# Tuning a helical minibinder against an ester cyclase

This site on an Actinomycetes ester cyclase posed a mixed chemical problem. It consisted mostly of β-strands, with nonpolar and aromatic side chains lying among charged ones, so a binder had to cover the greasy parts without stranding charges away from water.

Target sequence: MTAGHTGAEAVYARYLLVLDERRWEDLGAVVHDEVTHDGRLMTREQFADLLREDVATIPDLRYELRALVVDGDHLAARLWFDCTPVRPFRGVDTRGQRVAFAEHAFYELVDGRIRSIESVVDVDAVRRQVQGG

The starting minibinder, 83 residues long: MEEEELTEEEREREERLKEKFLRLIMRYIRRKADKLDPEDAEKLIRAFEKKLKEKGGGASLSILFLIYAFFRRFLRRRRRRRR

Predicted structure:
């Protein structure tokens, strides 16, 4: 009954690799053609556009997996970022400073591909680092 | 006045995700407990509930993930000892 754990972990690892390598054409292997992102239904290409915008804002963006919980087709991940935005990030002008923060992301897989994503980014940590700066 | 600036929507999402996470880790803990002798299962569940209580119920997602990591490591060590 844990075959989903092994398969889901592999799908998620591939997903993060696609993101790290900016291989947006490979998203179809791990993301459905329609995905719900934070309550909004969009196409995979629209989701890829959001990912492209993230990289434009943070060119050195890398997705470090710090923890992963798998329960059937549900995943919860703690992602860690240590990066340098070159545009305002989530409404915070970082003034070219390096910032470090977590994101907690929750996924649902359908037929071995991501269908739903909800997440929380620790924007307060970014804001404090710039203010303390 | 600058205490926090999360929108109501963001607060609702974070609380929903904490609940999701708690459900995920409770299912994990219960599955592991079902494979233990009843006395060991009770100890595991009590230890987990105590750790949650010590964090005050309003624990952040970061803290909840740390609690999960603690119990995952604990359960891995117990499996090795049973050999």
């Amino acid at each position: 009954m844990t075959a989903g754990h092994t398969g889901a972990e592999a799908v998620y690892a591939r997903y993060l690799l696609v993101l790290d390598e900016r291989r947006w054409e490979d998203l179809g292997a791990v993301v459905h053609d329609e995905v719900t992102h934070d309550g909004r239904l969009m196409t995979r290409e629209q989701f890829a556009d959001l990912l492209r915008e993230d990289v434009a804002t943070i060119p050195d963006l890398r997705y470090e997996l710090r923890a992963l919980v798998v329960d059937g087709d549900h995943l919860a991940a703690r992602l860690w970022f240590d990066c340098t935005p070159v545009r305002p990030f989530r409404g915070v002008d970082t003034r070219g400073q390096r910032v470090a923060f977590a994101e907690h992301a929750f996924y649902e897989l359908v037929d071995g591909r991501i269908r739903s994503i909800e997440s929380v980014v620790d924007v307060d940590a970014v804001r404090r680092q710039v203010q303390g700066g | 006045m600058e205490e926090e600036e999360l929108t109501e929507e963001e607060r609702e999402r974070e609380e929903r995700l904490k609940e999701k996470f708690l459900r995920l880790i409770m299912r994990y803990i219960r599955r592991k407990a079902d494979k233990l002798d009843p006395e060991d299962a009770e100890k595991l569940i009590r230890a987990f509930e105590k750790k949650l209580k010590e964090k005050g119920g309003g624990a952040s997602l970061s803290i909840l993930f740390l609690i999960y990591a603690f119990f995952r490591r604990f359960l891995r060590r117990r499996r090795r000892r049973r050999r």

All structures and binding changes here were computed by a model that judged predicted interfaces, and none was measured. Each mutant was made from, and compared with, the best design so far, called the baseline. Changes always refer to the binder, which faced the target with helices 1 and 3.

## The aromatic patch and the acidic edge

Leu61→Tyr replaced a helix 3 residue that rested against the target's His104 and Phe106. The change was predicted to be very harmful. The model could not place the mutant reliably, perhaps because a long, hydroxyl-tipped ring did not fit where the compact leucine had sat.

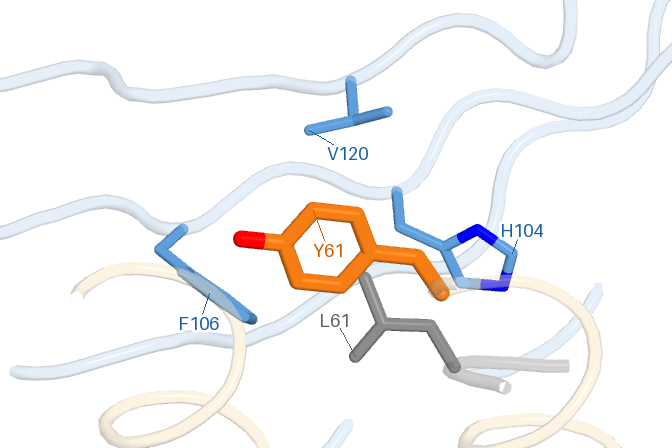
Leu61→Tyr beside the target's His104, Phe106 and Val120, with the old side chain in gray, the new one in orange and target residues in blue. Throughout, dashed lines are the polar contacts of just the one model drawn; some don't hold up in repeat predictions, and the text doesn't count them.

In Arg13→Lys/Gly57→Pro, the helix 1 arginine had lain against target Asp38 and hydrogen-bonded to the backbone of target Ser119, while the loop glycine had no lasting contact. This pair was predicted to be helpful and became the baseline. Lys13 kept the hydrogen bond, formed a salt bridge with Asp38 and touched target Val120, and binder Leu24 gained contact with target His74. Pro57 stayed off the target. Better charge pairing or a stiffer loop could explain the gain, but neither change was tested alone.

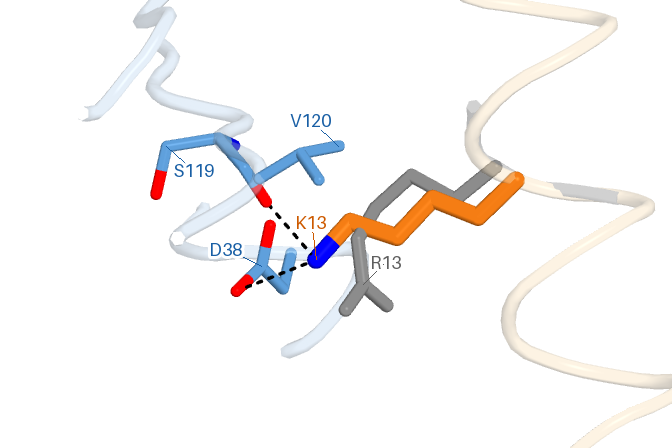
Arg13→Lys with the target's Asp38, Ser119 and Val120.

Glu14→Ala/Leu17→Phe altered two helix 1 positions. Glu14 had only grazed target Val120, whereas Leu17 sat against the target's Phe106, Glu118 and Ser119. The prediction was that the pair would be very harmful, and no dependable binding mode emerged. Crowding by the new ring was plausible, although the loss of Glu14 may have contributed.

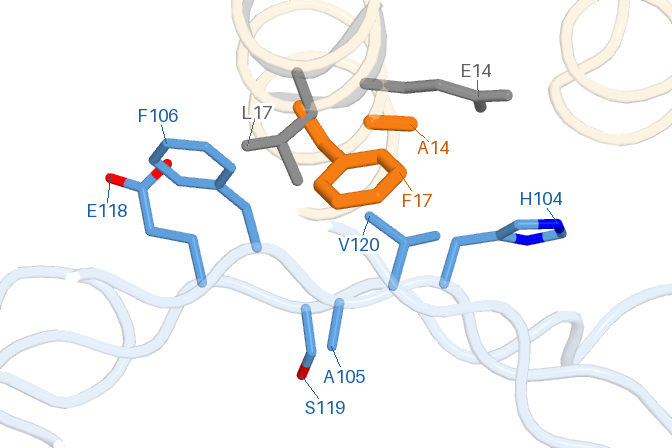
Glu14→Ala/Leu17→Phe near the target's Phe106, Glu118, Ser119 and Val120.

## Across the face of the sheet

Leu24→Pro changed a helix 1 residue that leaned on the target's Asp71 and His74. It was predicted to be severely harmful, leaving the binder's placement uncertain. Proline lacks the amide hydrogen needed for a helical hydrogen bond, so it probably distorted the helix that carried much of the interface.

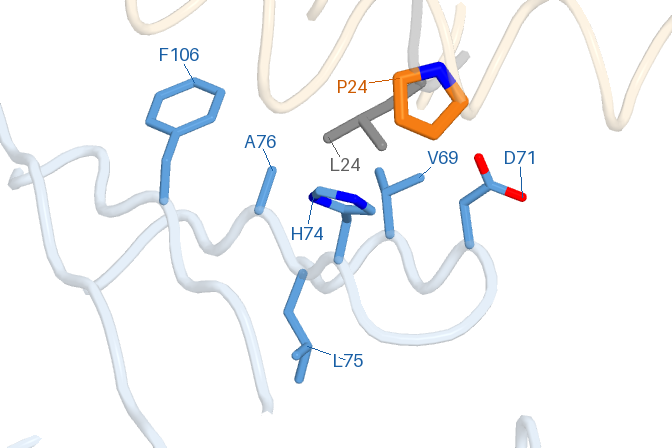
Leu24→Pro laid onto the earlier design's pose, near the target's Asp71, His74 and Phe106.

Phe65 on helix 3 spread over the target's Ala67, Ala76, Ala77, Arg78 and His104. Phe65→Leu was predicted to be highly harmful, and the model found no convincing complex. Alanines leave room above a strand, and a broad ring likely filled that space in a way the smaller leucine could not.

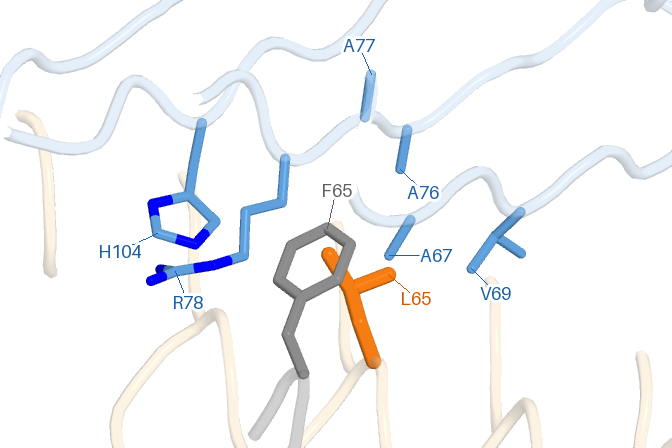
Phe65→Leu with the target's Ala67, Ala76, Ala77, Arg78 and His104.

Leu17→Ala trimmed the side chain that met the target's Phe106, Glu118 and Ser119. By itself, this change was predicted to be very harmful. No reliable docking remained, which suggested that a methyl group left too much of this patch uncovered.

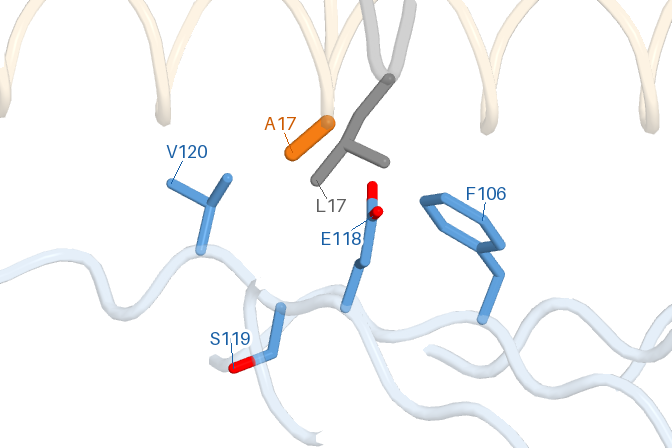
Leu17→Ala facing the target's Phe106, Glu118, Ser119 and Val120.

Arg27→Tyr/Leu61→Phe replaced a helix 1 arginine that formed a salt bridge with target Asp71, and the leucine that by now touched the target's His104, Phe106 and Val120. Together they were predicted to be strongly harmful, with no trustworthy arrangement of the chains. Either the lost charge pair or a second attempt to fit a ring at position 61 could have been responsible.

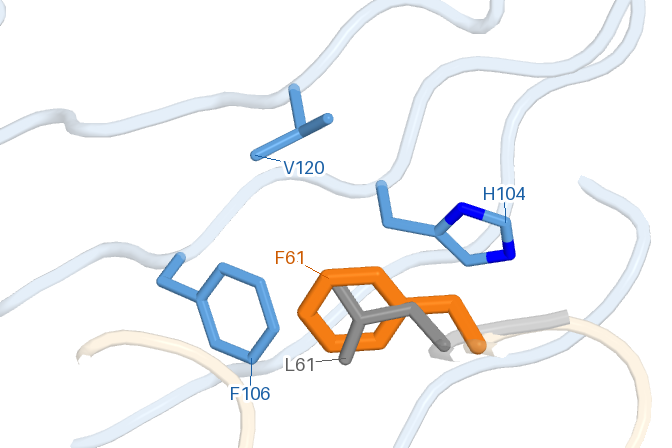
Leu61→Phe beside the target's His104, Phe106 and Val120.

## Positions beside and within the contact surface

Leu66→Ala shortened a helix 3 residue with no steady partner on the target. The change was predicted to be helpful and was carried forward. Ala66 made no lasting contact either, and binder Leu24 lost its contact with target His74. The contacts did not explain the gain, though an effect on how the binder's helices settled together was possible.

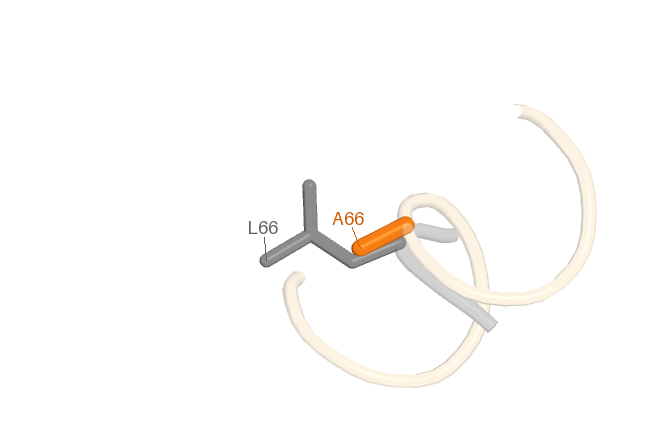
Leu66→Ala, with no target residue close enough to be drawn.

Glu10→Arg/Leu17→Arg combined a helix 1 position that had no persistent target contact with the leucine over the target's Phe106, Glu118 and Ser119. The mutant was predicted to be very harmful, and its position on the target was unresolved. Although Glu118 offered an opposite charge, arginine was probably a poor substitute for leucine beside Phe106. The effect of Arg10 could not be separated out.

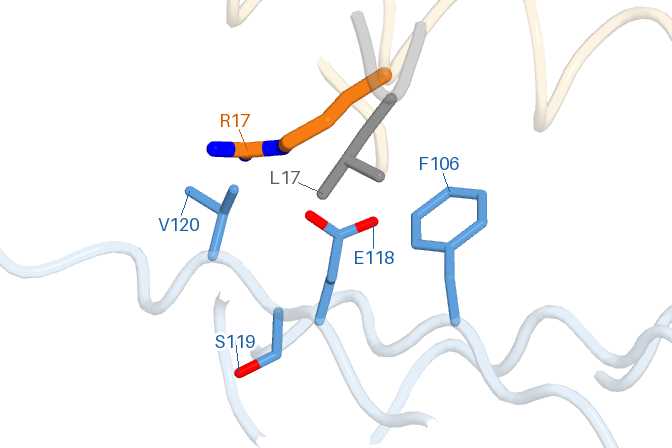
Leu17→Arg laid onto the earlier design's pose, by the target's Phe106, Glu118, Ser119 and Val120.

Leu17→Val/Arg31→Lys changed that same leucine along with a helix 1 arginine that paired with target Asp71 and hydrogen-bonded to the backbone of target Val70. These conservative swaps were predicted to be severely harmful. Val17 touched target Val120 instead of leucine's partners, and Lys31 kept the salt bridge but lost the hydrogen bond. Binder Phe21 and Leu61 both came off target Phe106, while binder Leu24 gained contact with it. The shorter valine may have let the interface shift, although Lys31 could share the blame.

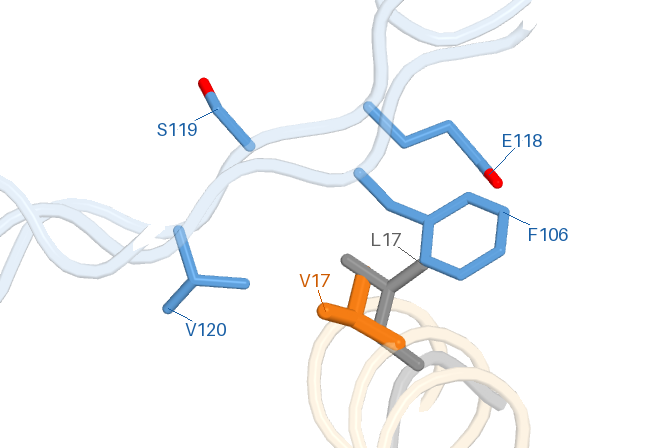
Leu17→Val with the target's Phe106, Glu118, Ser119 and Val120.

In Glu4→Tyr/Leu24→Ser, the glutamate near the start of helix 1 had made a backbone hydrogen bond to target Arg127, and the leucine had rested on target Asp71. The pair was predicted to be harmless but no improvement, so the baseline stayed. Tyr4 only brushed Arg127, while Ser24 remained against Asp71 and hydrogen-bonded to it.

Elsewhere, binder Lys20 left target Phe106 and hydrogen-bonded to target His74, binder Leu17 lost target Ser119, and binder Arg31 lost its bond to target Val70. Gains and losses may have balanced. The tolerance of serine also suggested that proline's problem at position 24 had been its backbone.

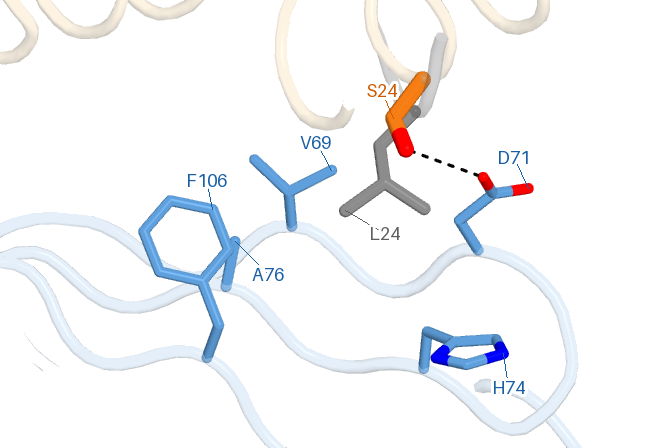
Leu24→Ser near the target's Val69, Asp71 and His74.

Phe65→Met/Tyr68→Gln removed two rings from helix 3. Phe65 had covered the patch around target Ala76, and Tyr68 had lain against the target's Leu68 and Val69, hydrogen-bonding to the Leu68 backbone. This mutant was predicted to be very harmful and had no well-defined bound position. Flexible chains probably covered the sheet less well than flat rings. That agreed with Phe65→Leu, but left Tyr68's own importance unsettled.

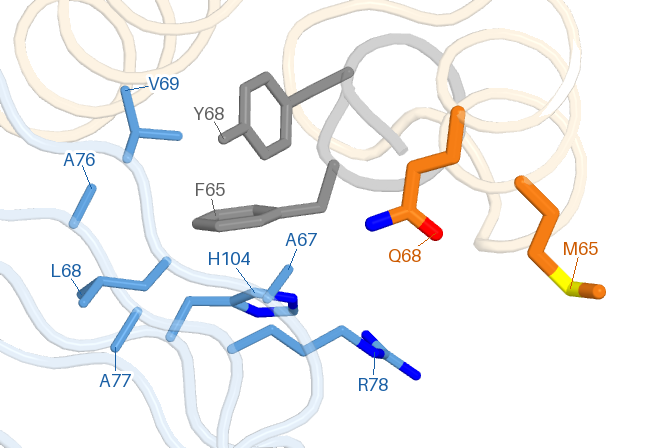
Phe65→Met/Tyr68→Gln laid onto the earlier design's pose, over the target's Ala67, Leu68, Val69, Ala76 and Arg78.

## The rim and the aromatic patch

Lys35→Arg changed a helix 1 residue that had no regular contact with the target. It was predicted to be neutral and was not kept. Arginine found no steady partner either, so the swap presumably just traded one exposed positive charge for another.

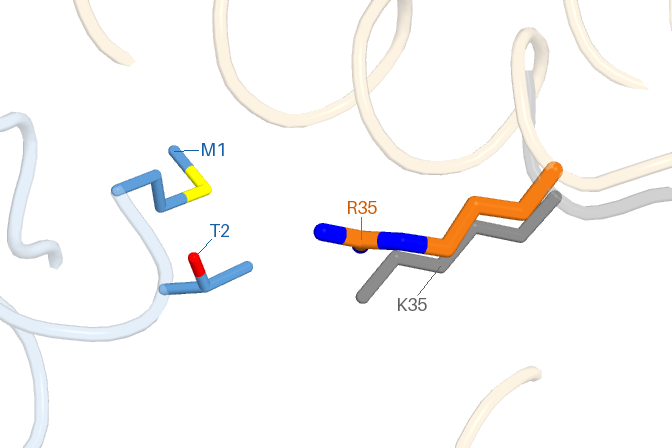
Lys35→Arg with the target's Met1 and Thr2.

Lys20→Ile/Ala69→Ser involved a helix 1 lysine lying against target Phe106 and a helix 3 alanine with no stable target contact. The combination was predicted to be helpful and became the new baseline. Ile20 kept the contact with Phe106, and Ser69 lightly touched target Ala67. An uncharged, branched side chain may have suited the aromatic ring better than lysine did, but the gain belonged to the pair.

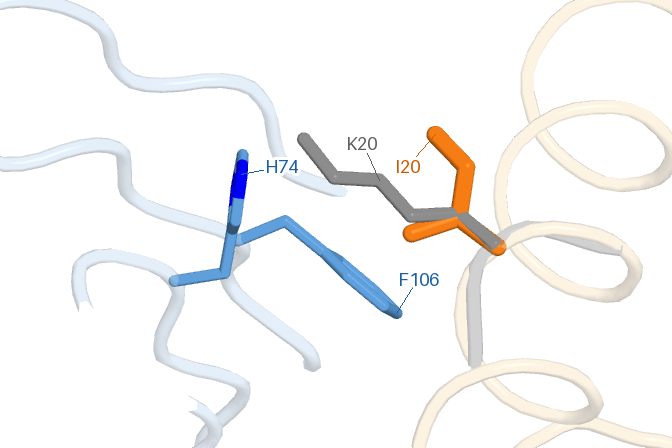
Lys20→Ile beside the target's His74 and Phe106.

Glu2→Ser altered the binder's N-terminal loop, where the glutamate had no consistent target contact. The predicted effect was neutral, and the baseline was retained. Serine also stayed clear of the target, as might be expected of a loose tail.

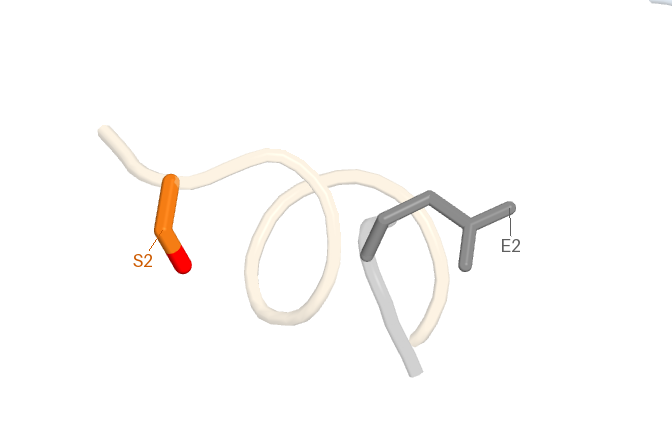
Glu2→Ser with the old binder laid onto the new pose and no target residue near enough to be drawn.

On helix 3, Ser62→Ala/Ile63→Glu replaced a serine hydrogen-bonded to target Arg78 and an isoleucine with no steady target partner. This was predicted to be harmless, though no better, and was not adopted. Ala62 just grazed the target's Arg78 and His104, and Glu63 made no lasting contact. The hydrogen bond seemed dispensable, perhaps because water could satisfy the arginine instead.

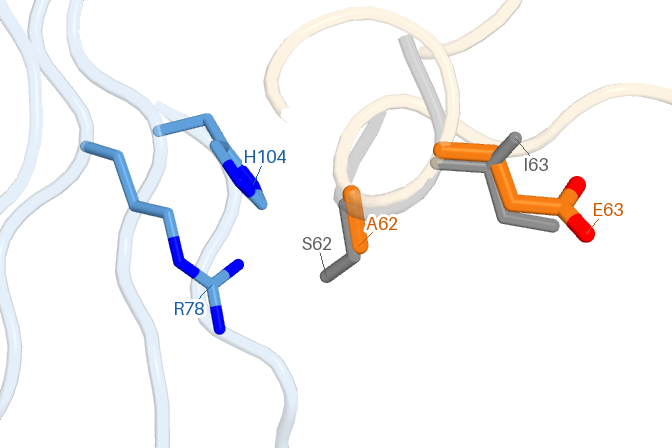
Ser62→Ala/Ile63→Glu near the target's Arg78 and His104.

Met26→Phe/Lys35→Glu changed two helix 1 residues, neither in steady contact with the target. The model predicted a harmless result with no gain, leaving the baseline in place. Neither new side chain engaged the target, which likely explained why added bulk and a reversed charge mattered so little.

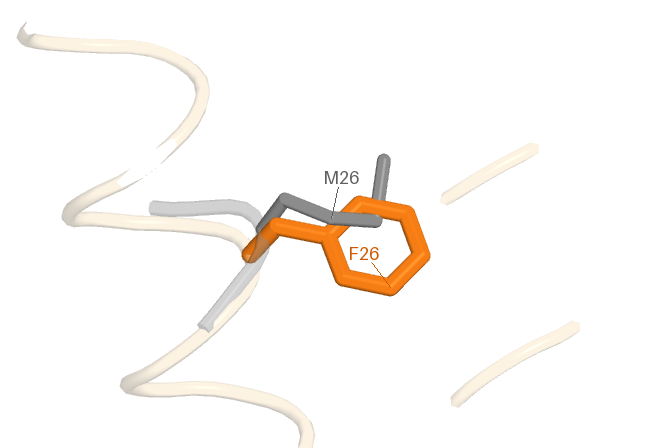
Met26→Phe, with no target residue within drawing range.

Arg27→Met/Leu61→Phe replaced the arginine paired with target Asp71 and the leucine against the target's His104, Phe106 and Val120. It was predicted to be very harmful. Met27 still touched Asp71 but could form no salt bridge, and Phe61 kept leucine's partners. However, binder Leu17 lost target Ser119, and binder Ile20 lost target Phe106. The larger ring may have nudged helix 1 aside, or the missing charge pair may have loosened it.

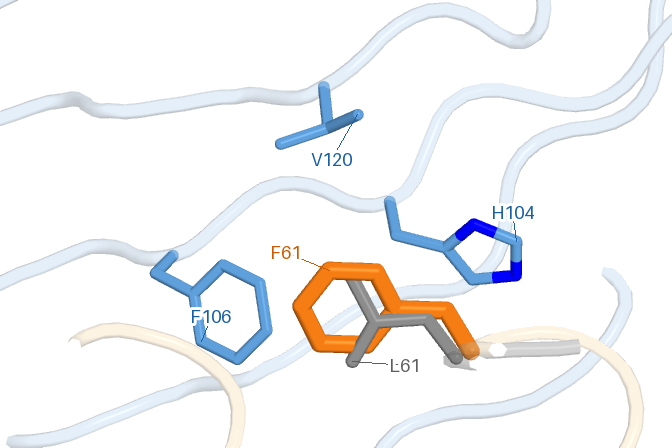
Leu61→Phe against the target's His104, Phe106 and Val120.

## The whole interface

The best design carried Arg13→Lys/Lys20→Ile/Gly57→Pro/Leu66→Ala/Ala69→Ser. Together these changes were predicted to be very helpful relative to the start, and the interface was modelled with confidence.

Its sequence: MEEEELTEEEREKEERLKEIFLRLIMRYIRRKADKLDPEDAEKLIRAFEKKLKEKGPGASLSILFAIYSFFRRFLRRRRRRRR

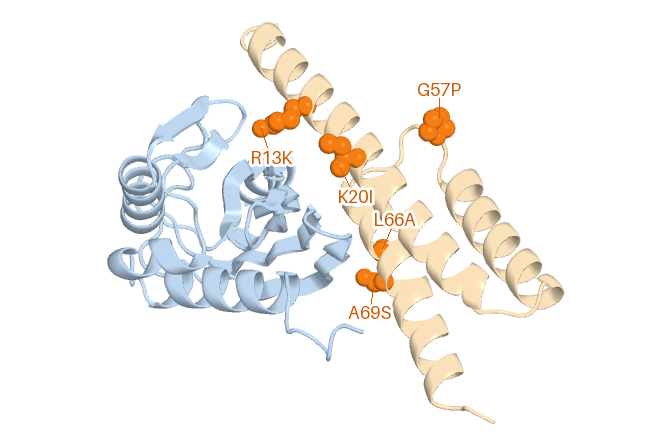
The final complex, with the target in pale blue, the binder in pale orange and side chains that differ from the start as orange spheres.

The predictions favored a closely fitted nonpolar center. On the binder, that meant leucine at 17 and 61 around target Phe106, and phenylalanine at 65 over the target's alanine-rich patch. Binder Phe21, never varied, also covered this center, flanked by Ile20 and Tyr68, whose individual contributions were not isolated.

At the edges, the favored design set positive side chains against target acids: Lys13 with Asp38, Arg16 with Glu118, and Arg27 and Arg31 with Asp71. Arg16 was never varied, and the other three changed only in pairs. Binder positions 24 and 62 accepted serine and alanine respectively, and several positions away from the target tolerated change, with alanine preferred over leucine at 66.

The predictions argued against shrinking Leu17, putting a ring at 61, removing the ring at 65 or placing proline in the middle of helix 1. Every mutant that replaced Leu17 or Arg27 fared badly, so both were best left alone.